# Mutations in a minibinder against a clostridial ACT protein

The target is an amino acid-binding ACT protein from Clostridia.

Target sequence: MFVKQLSVFIENREGRLEQVTEVLKEQDINILSLSMADTTEYGMLRMIVSDPDKAKAALREKGFSAMLTDVLAVKLEDQVGELHKMTHILCSQGLNIEYMYALASANRRAMIVKASDGETAARAVTDGGLVLYSNEEMCW

Starting binder sequence: GSGLFWFGLTKNMTKKEHRKFVRRLARILKRLFREKKAKSVTINLDSKGISSINVVYPDGTVEELEPTDDDN

Folding the sequences together gives this model.
Amino acid sequence: MFVKQLSVFIENREGRLEQVTEVLKEQDINILSLSMADTTEYGMLRMIVSDPDKAKAALREKGFSAMLTDVLAVKLEDQVGELHKMTHILCSQGLNIEYMYALASANRRAMIVKASDGETAARAVTDGGLVLYSNEEMCW
Amino acid sequence: GSGLFWFGLTKNMTKKEHRKFVRRLARILKRLFREKKAKSVTINLDSKGISSINVVYPDGTVEELEPTDDDN
């Protein structure tokens, strides 16, 4: 039902992204997507990776603040219609979308969503006829 | 199915090629945050490099940008 997102809290300075990605490359961990929100001092680097548990362990060993966050990966093959449907369903349930970002590779598209109540959000979107990717489907 | 790849940053890159590629990603992020005033930026990757760039602006609008030349 949920996908494990890797979250890494990094200083907002040059070279930090390179350090994180080098750790992952050394561990043969593939990166599907990376997302960053701008802050004044620190950034939250959000990534979808092939082995989130291994990635967290490796980054923590190198002194990074890394954690796993449960998120929804909502399938969006009819991109505009399904995105509108998803947001309507979540809004009608009174759920807050803390953040979301698009994931695209080859012929696959998903919206990664962190909602205020993930369990309720997962049930609401599936009851509304949308499809969630599993963590195993995101891993290859 | 299990033979499809969701991505990504390929094992065929040398260390030098990987550093160069990641520095390019960092420059894209920096430009979008500083020049375009992005609130958040997502870079999606596949076996050929950058597959898409999505920008969220402070007013909540979303823009999908095409990667520039990604032939390397």
């Amino acid at each position: 039902m949920f996908v494990k997102q890797l979250s890494v809290f990094i200083e907002n300075r040059e070279g930090r992204l390179e350090q994180v990605t080098e750790v992952l490359k050394e561990q043969d961990i593939n990166i599907l997507s990376l997302s960053m929100a701008d802050t004044t001092e620190y950034g939250m680097l959000r990534m979808i990776v092939s082995d989130p548990d291994k990635a967290k362990a490796a980054l923590r060993e190198k002194g990074f603040s890394a954690m796993l966050t449960d998120v929804l990966a909502v399938k969006l093959e009819d991109q505009v219609g399904e995105l509108h449907k998803m947001t309507h369903i979540l809004c009608s349930q009174g759920l807050n979308i803390e953040y979301m970002y698009a994931l695209a590779s080859a012929n696959r598209r998903a919206m990664i969503v962190k909602a205020s109540d993930g369990e309720t959000a997962a049930r609401a979107v599936t009851d509304g006829g949308l499809v969630l990717y599993s963590n195993e489907e995101m891993c290859w | 199915g299990s033979g499809l790849f969701w991505f990504g940053l390929t094992k065929n890159m040398t260390k030098k090629e990987h550093r160069k590629f990641v520095r390019r990603l960092a420059r894209i992020l920096k430009r979008l945050f500083r020049e375009k005033k992005a609130k958040s930026v997502t870079i999606n990757l596949d076996s050929k490099g950058i597959s898409s760039i999505n920008v969220v602006y402070p007013d909540g609008t979303v823009e999908e940008l095409e990667p520039t030349d990604d032939d390397n």

All structures and binding outcomes described here are computed predictions, not measurements.

(1) The first mutant combines W6F, A26E and F33Y, and is predicted to destabilize the complex. In the starting binder, loop residue W6 nestles among target residues including L32, L103, R108, Y133 and M138. On the binder helix, A26 grazes target L17 and F33 lies against target M36, A37 and D38. The mutant cannot be placed reliably on the target, so its contacts are unknown and no single mutation can be blamed. The starting design remains the incumbent.

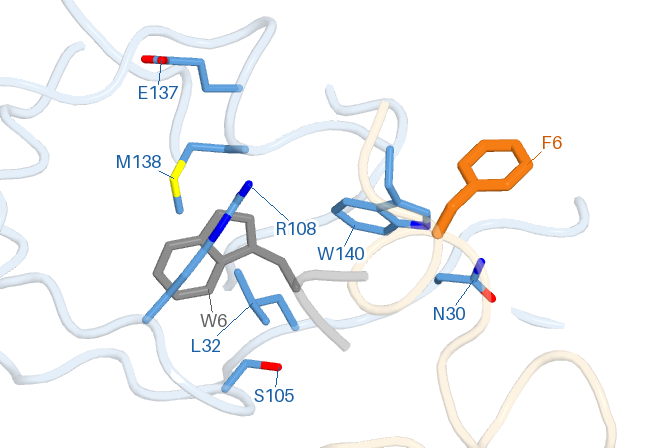
W6F, with the mutant overlaid on the earlier pose, shows the old side chain in gray, the new in orange, and target residues including L32, R108 and M138 in blue. Only one of the repeated predictions is pictured each time, with dashes for its possible hydrogen bonds; a bond that most other predictions lack is treated as absent in the text.

(2) With L4H, L29P and A38Q, the modelled interface deteriorates. Binder loop position 4 trades target R108 for A106, P29 meets target M36, and Q38, like the alanine before it, only brushes target D38. The binder shifts, and its W6 loses target L103, A104 and S105. Proline may distort the helix, although its effect is not isolated. The mutant is discarded.

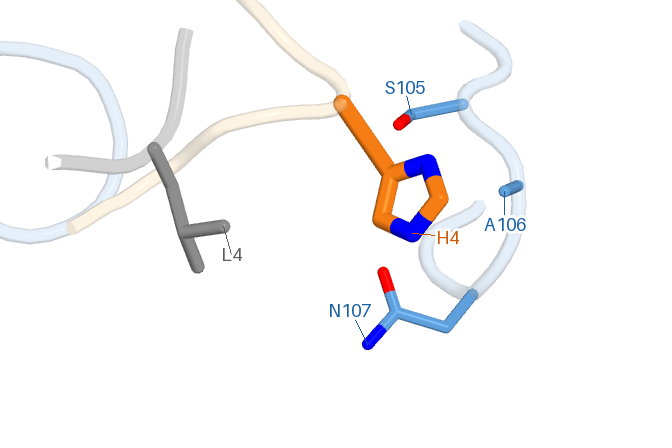
L4H is shown near target S105, A106 and N107, with the old binder overlaid on the new pose.

(3) F7K, T10S and L29F together are predicted to be helpful. On the helix, L29 only skims target L17 and L34, whereas F29 rests against both and against M36, plausibly filling this hydrophobic patch more completely. The loop gives up contacts: binder positions 5 and 7 lose target W140, and S10 has no lasting partner. The contacts thus point to F29, without separating its contribution. All three mutations enter the incumbent.

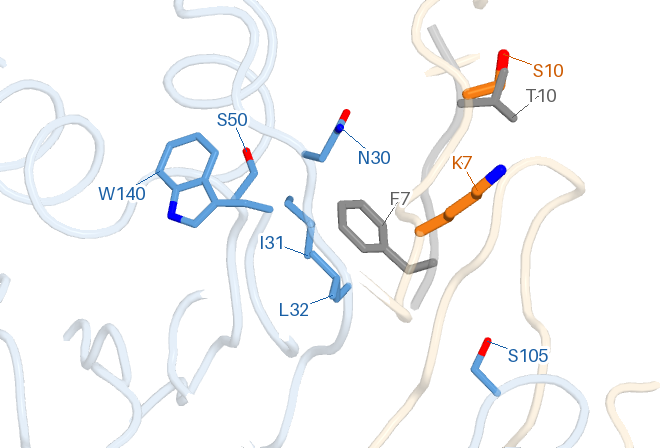
F7K and T10S are shown with target N30, I31, L32 and W140.

(4) W6F alone is predicted to be harmless. Phenylalanine keeps target L32, L103, S105, R108 and M138 while losing A104, R109 and Y133, so a smaller aromatic ring appears sufficient for this pocket. That casts suspicion on A26E or F33Y in the first mutant, though the background differs. The incumbent keeps W6.

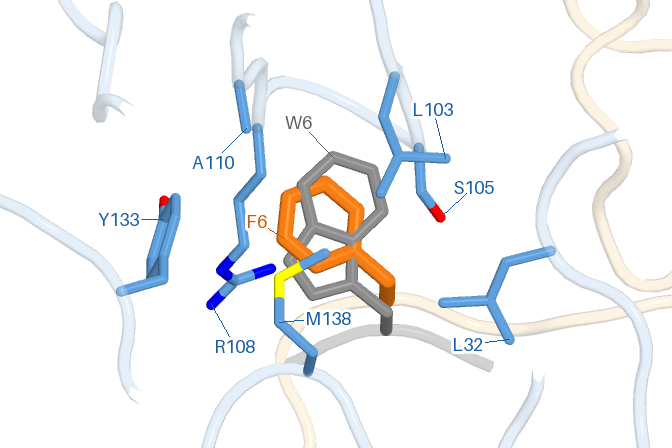
W6F is shown among target L32, L103, R108, Y133 and M138.

(5) The combination of F29L, S52A and V55I is predicted to be harmful. Leucine retains target M36 but loses close contact with L17 and L34. On the second binder strand, A52 lacks the hydroxyl that bonded to the backbone of target A104, and position 55 stays clear of the target. The result fits a preference for the larger ring at 29, although the lost hydrogen bond may contribute. The incumbent stands.

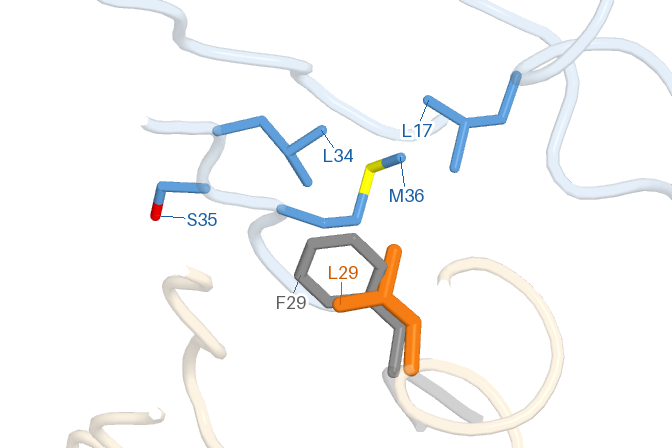
F29L is shown beside target L17, L34, S35 and M36.

(6) The modelled interface deteriorates sharply with R19H, S40Y and T42Y. Binder H19 stays against target E18 and hydrogen-bonds to it. The tyrosines, on the first binder strand, keep their positions' target neighbours: A37 for Y40, and S35 and Y101 for Y42. However, binder positions 41 and 42 both lose hydrogen bonds to target S35. Bulky rings may crowd the pairing between binder and target strands. None of the mutations is kept.

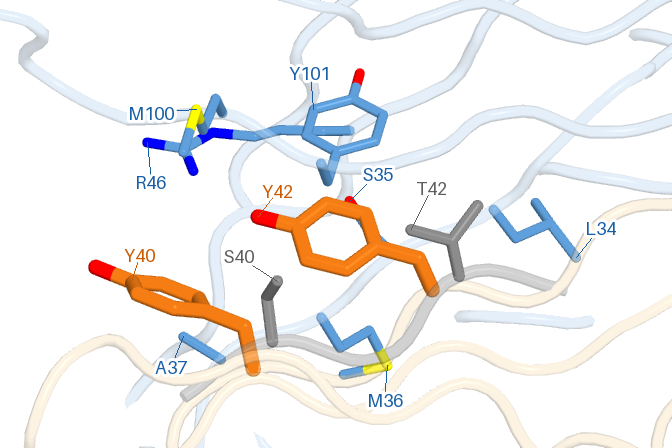
T42Y and S40Y are shown with target S35, A37, M100 and Y101.

(7) F33V leaves predicted binding essentially unchanged. The binder helix gives up the ring's contacts with target M36, A37 and D38, and valine meets target T39 instead. A large aromatic residue therefore seems dispensable here, despite the surface it covers. With no clear gain, the incumbent retains F33.

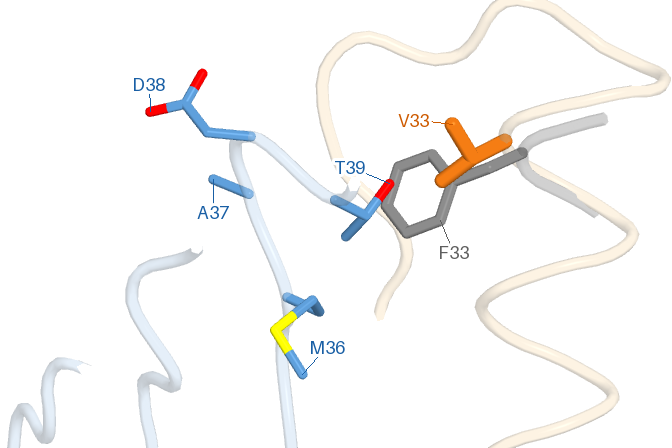
F33V is shown alongside target M36, A37, D38 and T39.

(8) G3D, H18L and F33L are predicted to destabilize the complex. The binder adopts a different pose: helix position 18 leaves target T21, E22 and K25 for faint contact with H84 and T87, and position 33 moves to target A104 and S105. In the loop, D3 grazes target I97 and W6 loses target L32 and L103. The contacts do not reveal which mutation drives the move, and the incumbent is unchanged.

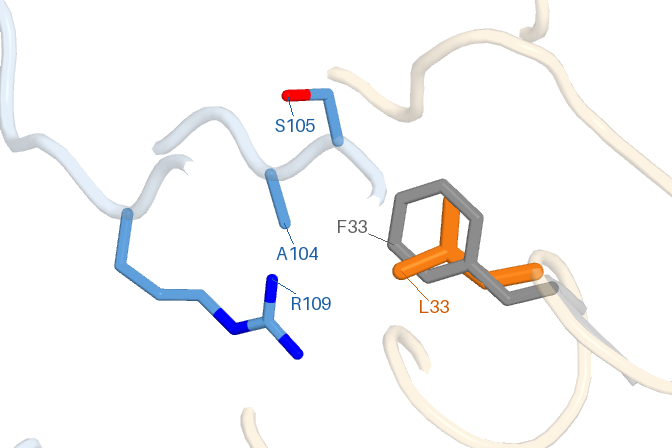
F33L is shown near target A104, S105 and R109, with the old binder overlaid on the new pose.

(9) M13E, N44W and N54F together are predicted to be very harmful. Loop position 13 loses its backbone hydrogen bond to target K25. On the binder strands, W44 adds target L32 and S33 to its contacts with L103 and A104, and F54 adds target A104 to A102. Meanwhile, binder W6 loses target L32 and L103, suggesting that the new rings compete with it for the same surface. The mutant is dropped.

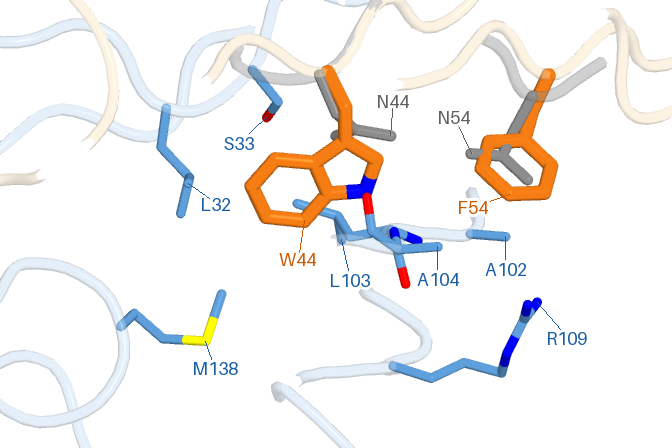
N44W and N54F are shown with target L32, S33, A102, L103 and A104.

(10) With K11M, the modelled interface improves. Lysine in this binder loop lies against target D28, whereas methionine settles against target K25 and I31. Its uncharged, flexible side chain probably suits the nonpolar surface formed by that isoleucine and the lysine's hydrocarbon stem. Binder W6 also gains a main-chain hydrogen bond with target E137, while the second binder strand loses contacts with target A102 and A104. The gain belongs to this single mutation, which joins the incumbent.

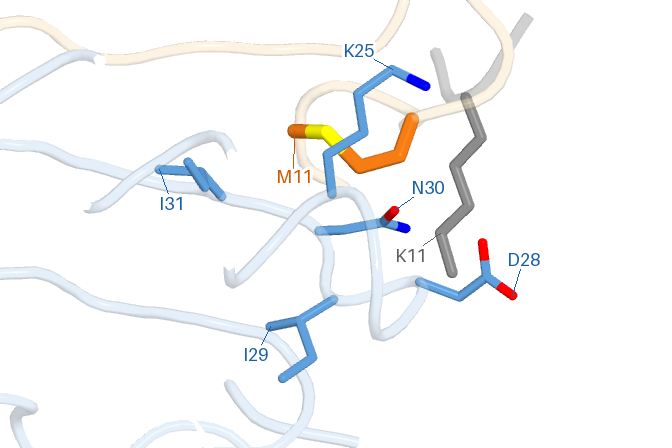
K11M is shown beside target K25, D28 and I31.

(11) K39I, V41E and D46Q make little net difference to predicted binding. Binder strand positions 39 and 41 lose their main-chain pairing with target D38 and M36, respectively. In exchange, I39 contacts target M100, binder S40 bonds to that residue's backbone, and Q46 hydrogen-bonds to target S105. These gains may offset the lost pairing, and the incumbent stays.

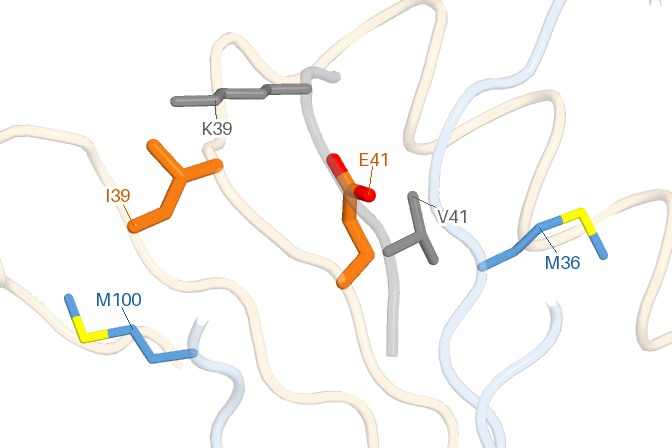
V41E and K39I are shown with target M36 and M100.

(12) D46E is predicted to be harmless. Aspartate in this binder loop only skims target S105, and the longer glutamate makes similarly slight contact with target S105 and A106. Keeping the same charge at the edge of the interface apparently changes little. The mutation is not carried forward.

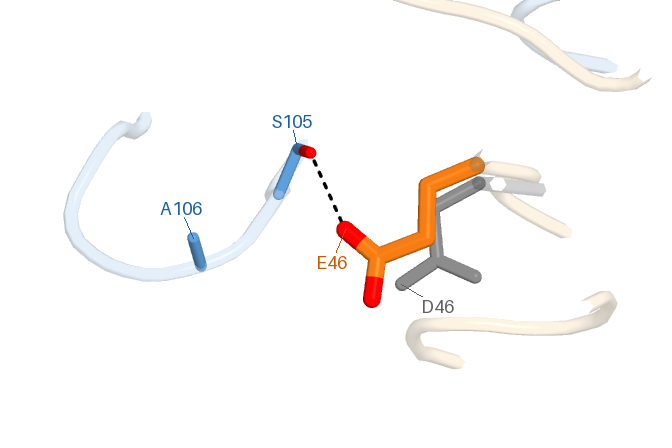
D46E is shown near target S105 and A106.

(13) The modelled interface holds steady with K7R, M11L and M13E, all in the binder's first loop. R7 reaches target W140, where lysine only brushed L32 and S105. L11 keeps methionine's contacts with target K25 and I31, suggesting that another aliphatic residue can serve. E13 preserves the backbone bond to target K25, making M13E a less likely cause of the ninth mutant's decline. The incumbent is retained.

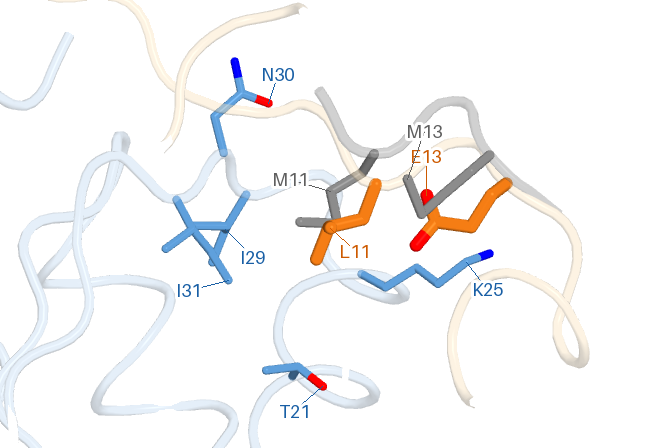
M11L and M13E are shown with target T21, K25 and I31.

(14) M11K, H18L and L45I are predicted to destabilize the complex severely. Binder position 11 loses target K25 and I31, and L18 keeps target K25 but loses T21 and E22. On the first strand, I45 maintains main-chain pairing with target L32 and contact with L34, but releases I31. Thinner packing at several neighbouring sites may add up to the large loss. The mutant is rejected.

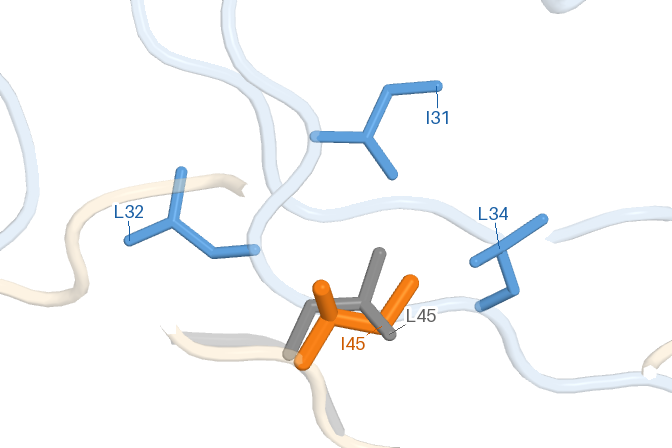
L45I is shown beside target I31, L32 and L34.

(15) H18V is predicted to be neutral. Valine still contacts target T21 and K25, though not E22. Binder M11 gains target T21, while M13 loses its bond to target K25. Histidine's polar ring thus seems unnecessary at this helix position, and its removal alone is unlikely to explain the mutants containing H18L. The incumbent keeps H18.

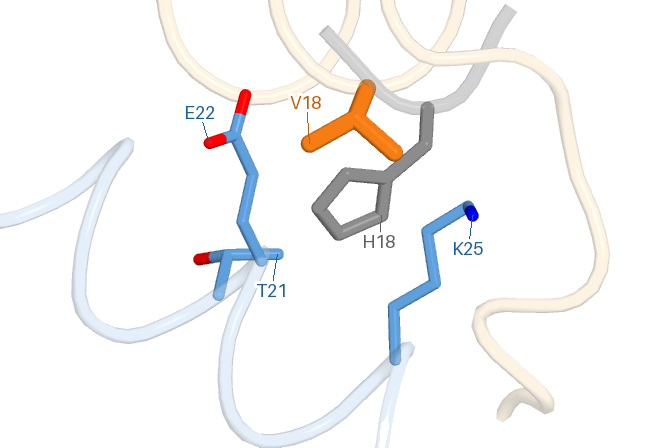
H18V is shown with target T21, E22 and K25.

(16) With M11K, F29L and L45I, the modelled interface deteriorates greatly. K11 forms a salt bridge with target D28 but gives up K25 and I31. L29 loses target L34 and M36 and only grazes L17, while I45 also loses target L34. The new charge pair apparently cannot replace this hydrophobic packing, although each mutation's share is unresolved. The incumbent stands.

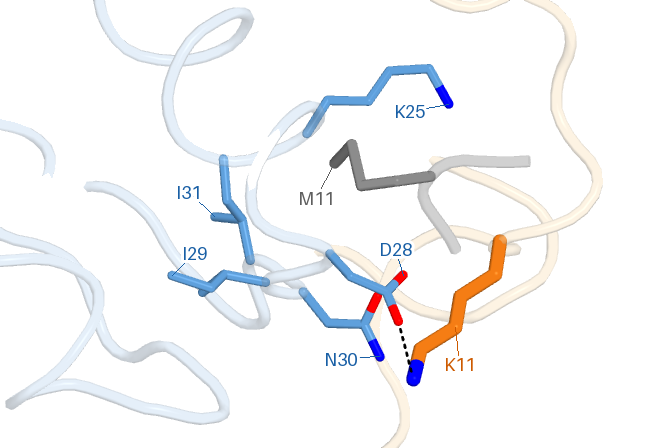
M11K is shown near target K25, D28 and I31.

The best design overall is the tenth mutant, which carries F7K, T10S, K11M and L29F and is predicted to bind far better than the starting binder.

Final binder sequence: GSGLFWKGLSMNMTKKEHRKFVRRLARIFKRLFREKKAKSVTINLDSKGISSINVVYPDGTVEELEPTDDDN

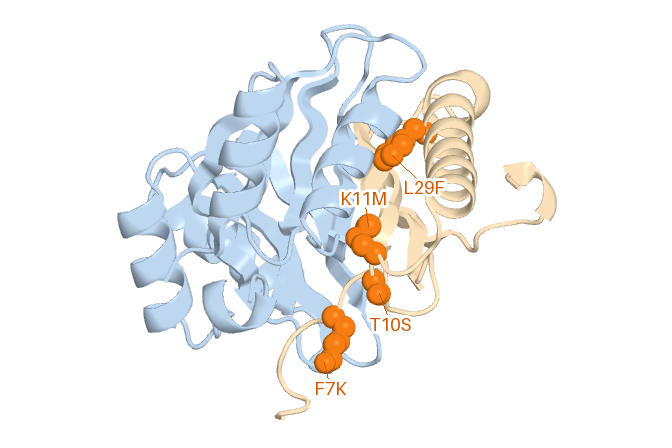
The final complex is shown with the target in pale blue, the binder in pale orange, and side chains that differ from the start as orange spheres.

For this target, the predictions favor a binder whose strand at positions 39 to 45 pairs with the target backbone from L32 to D38. Compact polar residues suit binder positions 40, 42 and 44, with T42 and N44 hydrogen-bonding to target S35 and S33. Leucine at 45 covers both target I31 and L34, whereas isoleucine, tested only in combinations, keeps one or the other.

Around that strand, the predictions favor nonpolar packing. The clearest case is binder position 11, where methionine, and apparently leucine, suits target K25 and I31. Phenylalanine at 29 against target L17, L34 and M36 is consistently supported, though never isolated. Either tryptophan or phenylalanine at 6 fills the pocket around target L32, L103 and M138, and positions 18 and 33 each tolerate valine. Binder R19 and R23 form salt bridges with target E18, and binder E64 with target R109, but their individual value is untested.

The predictions disfavor combinations that put bulky aromatics at binder positions 40 and 42 or 44 and 54, introduce proline into the helix, or strip hydrophobic contact from positions 11, 29 and 45.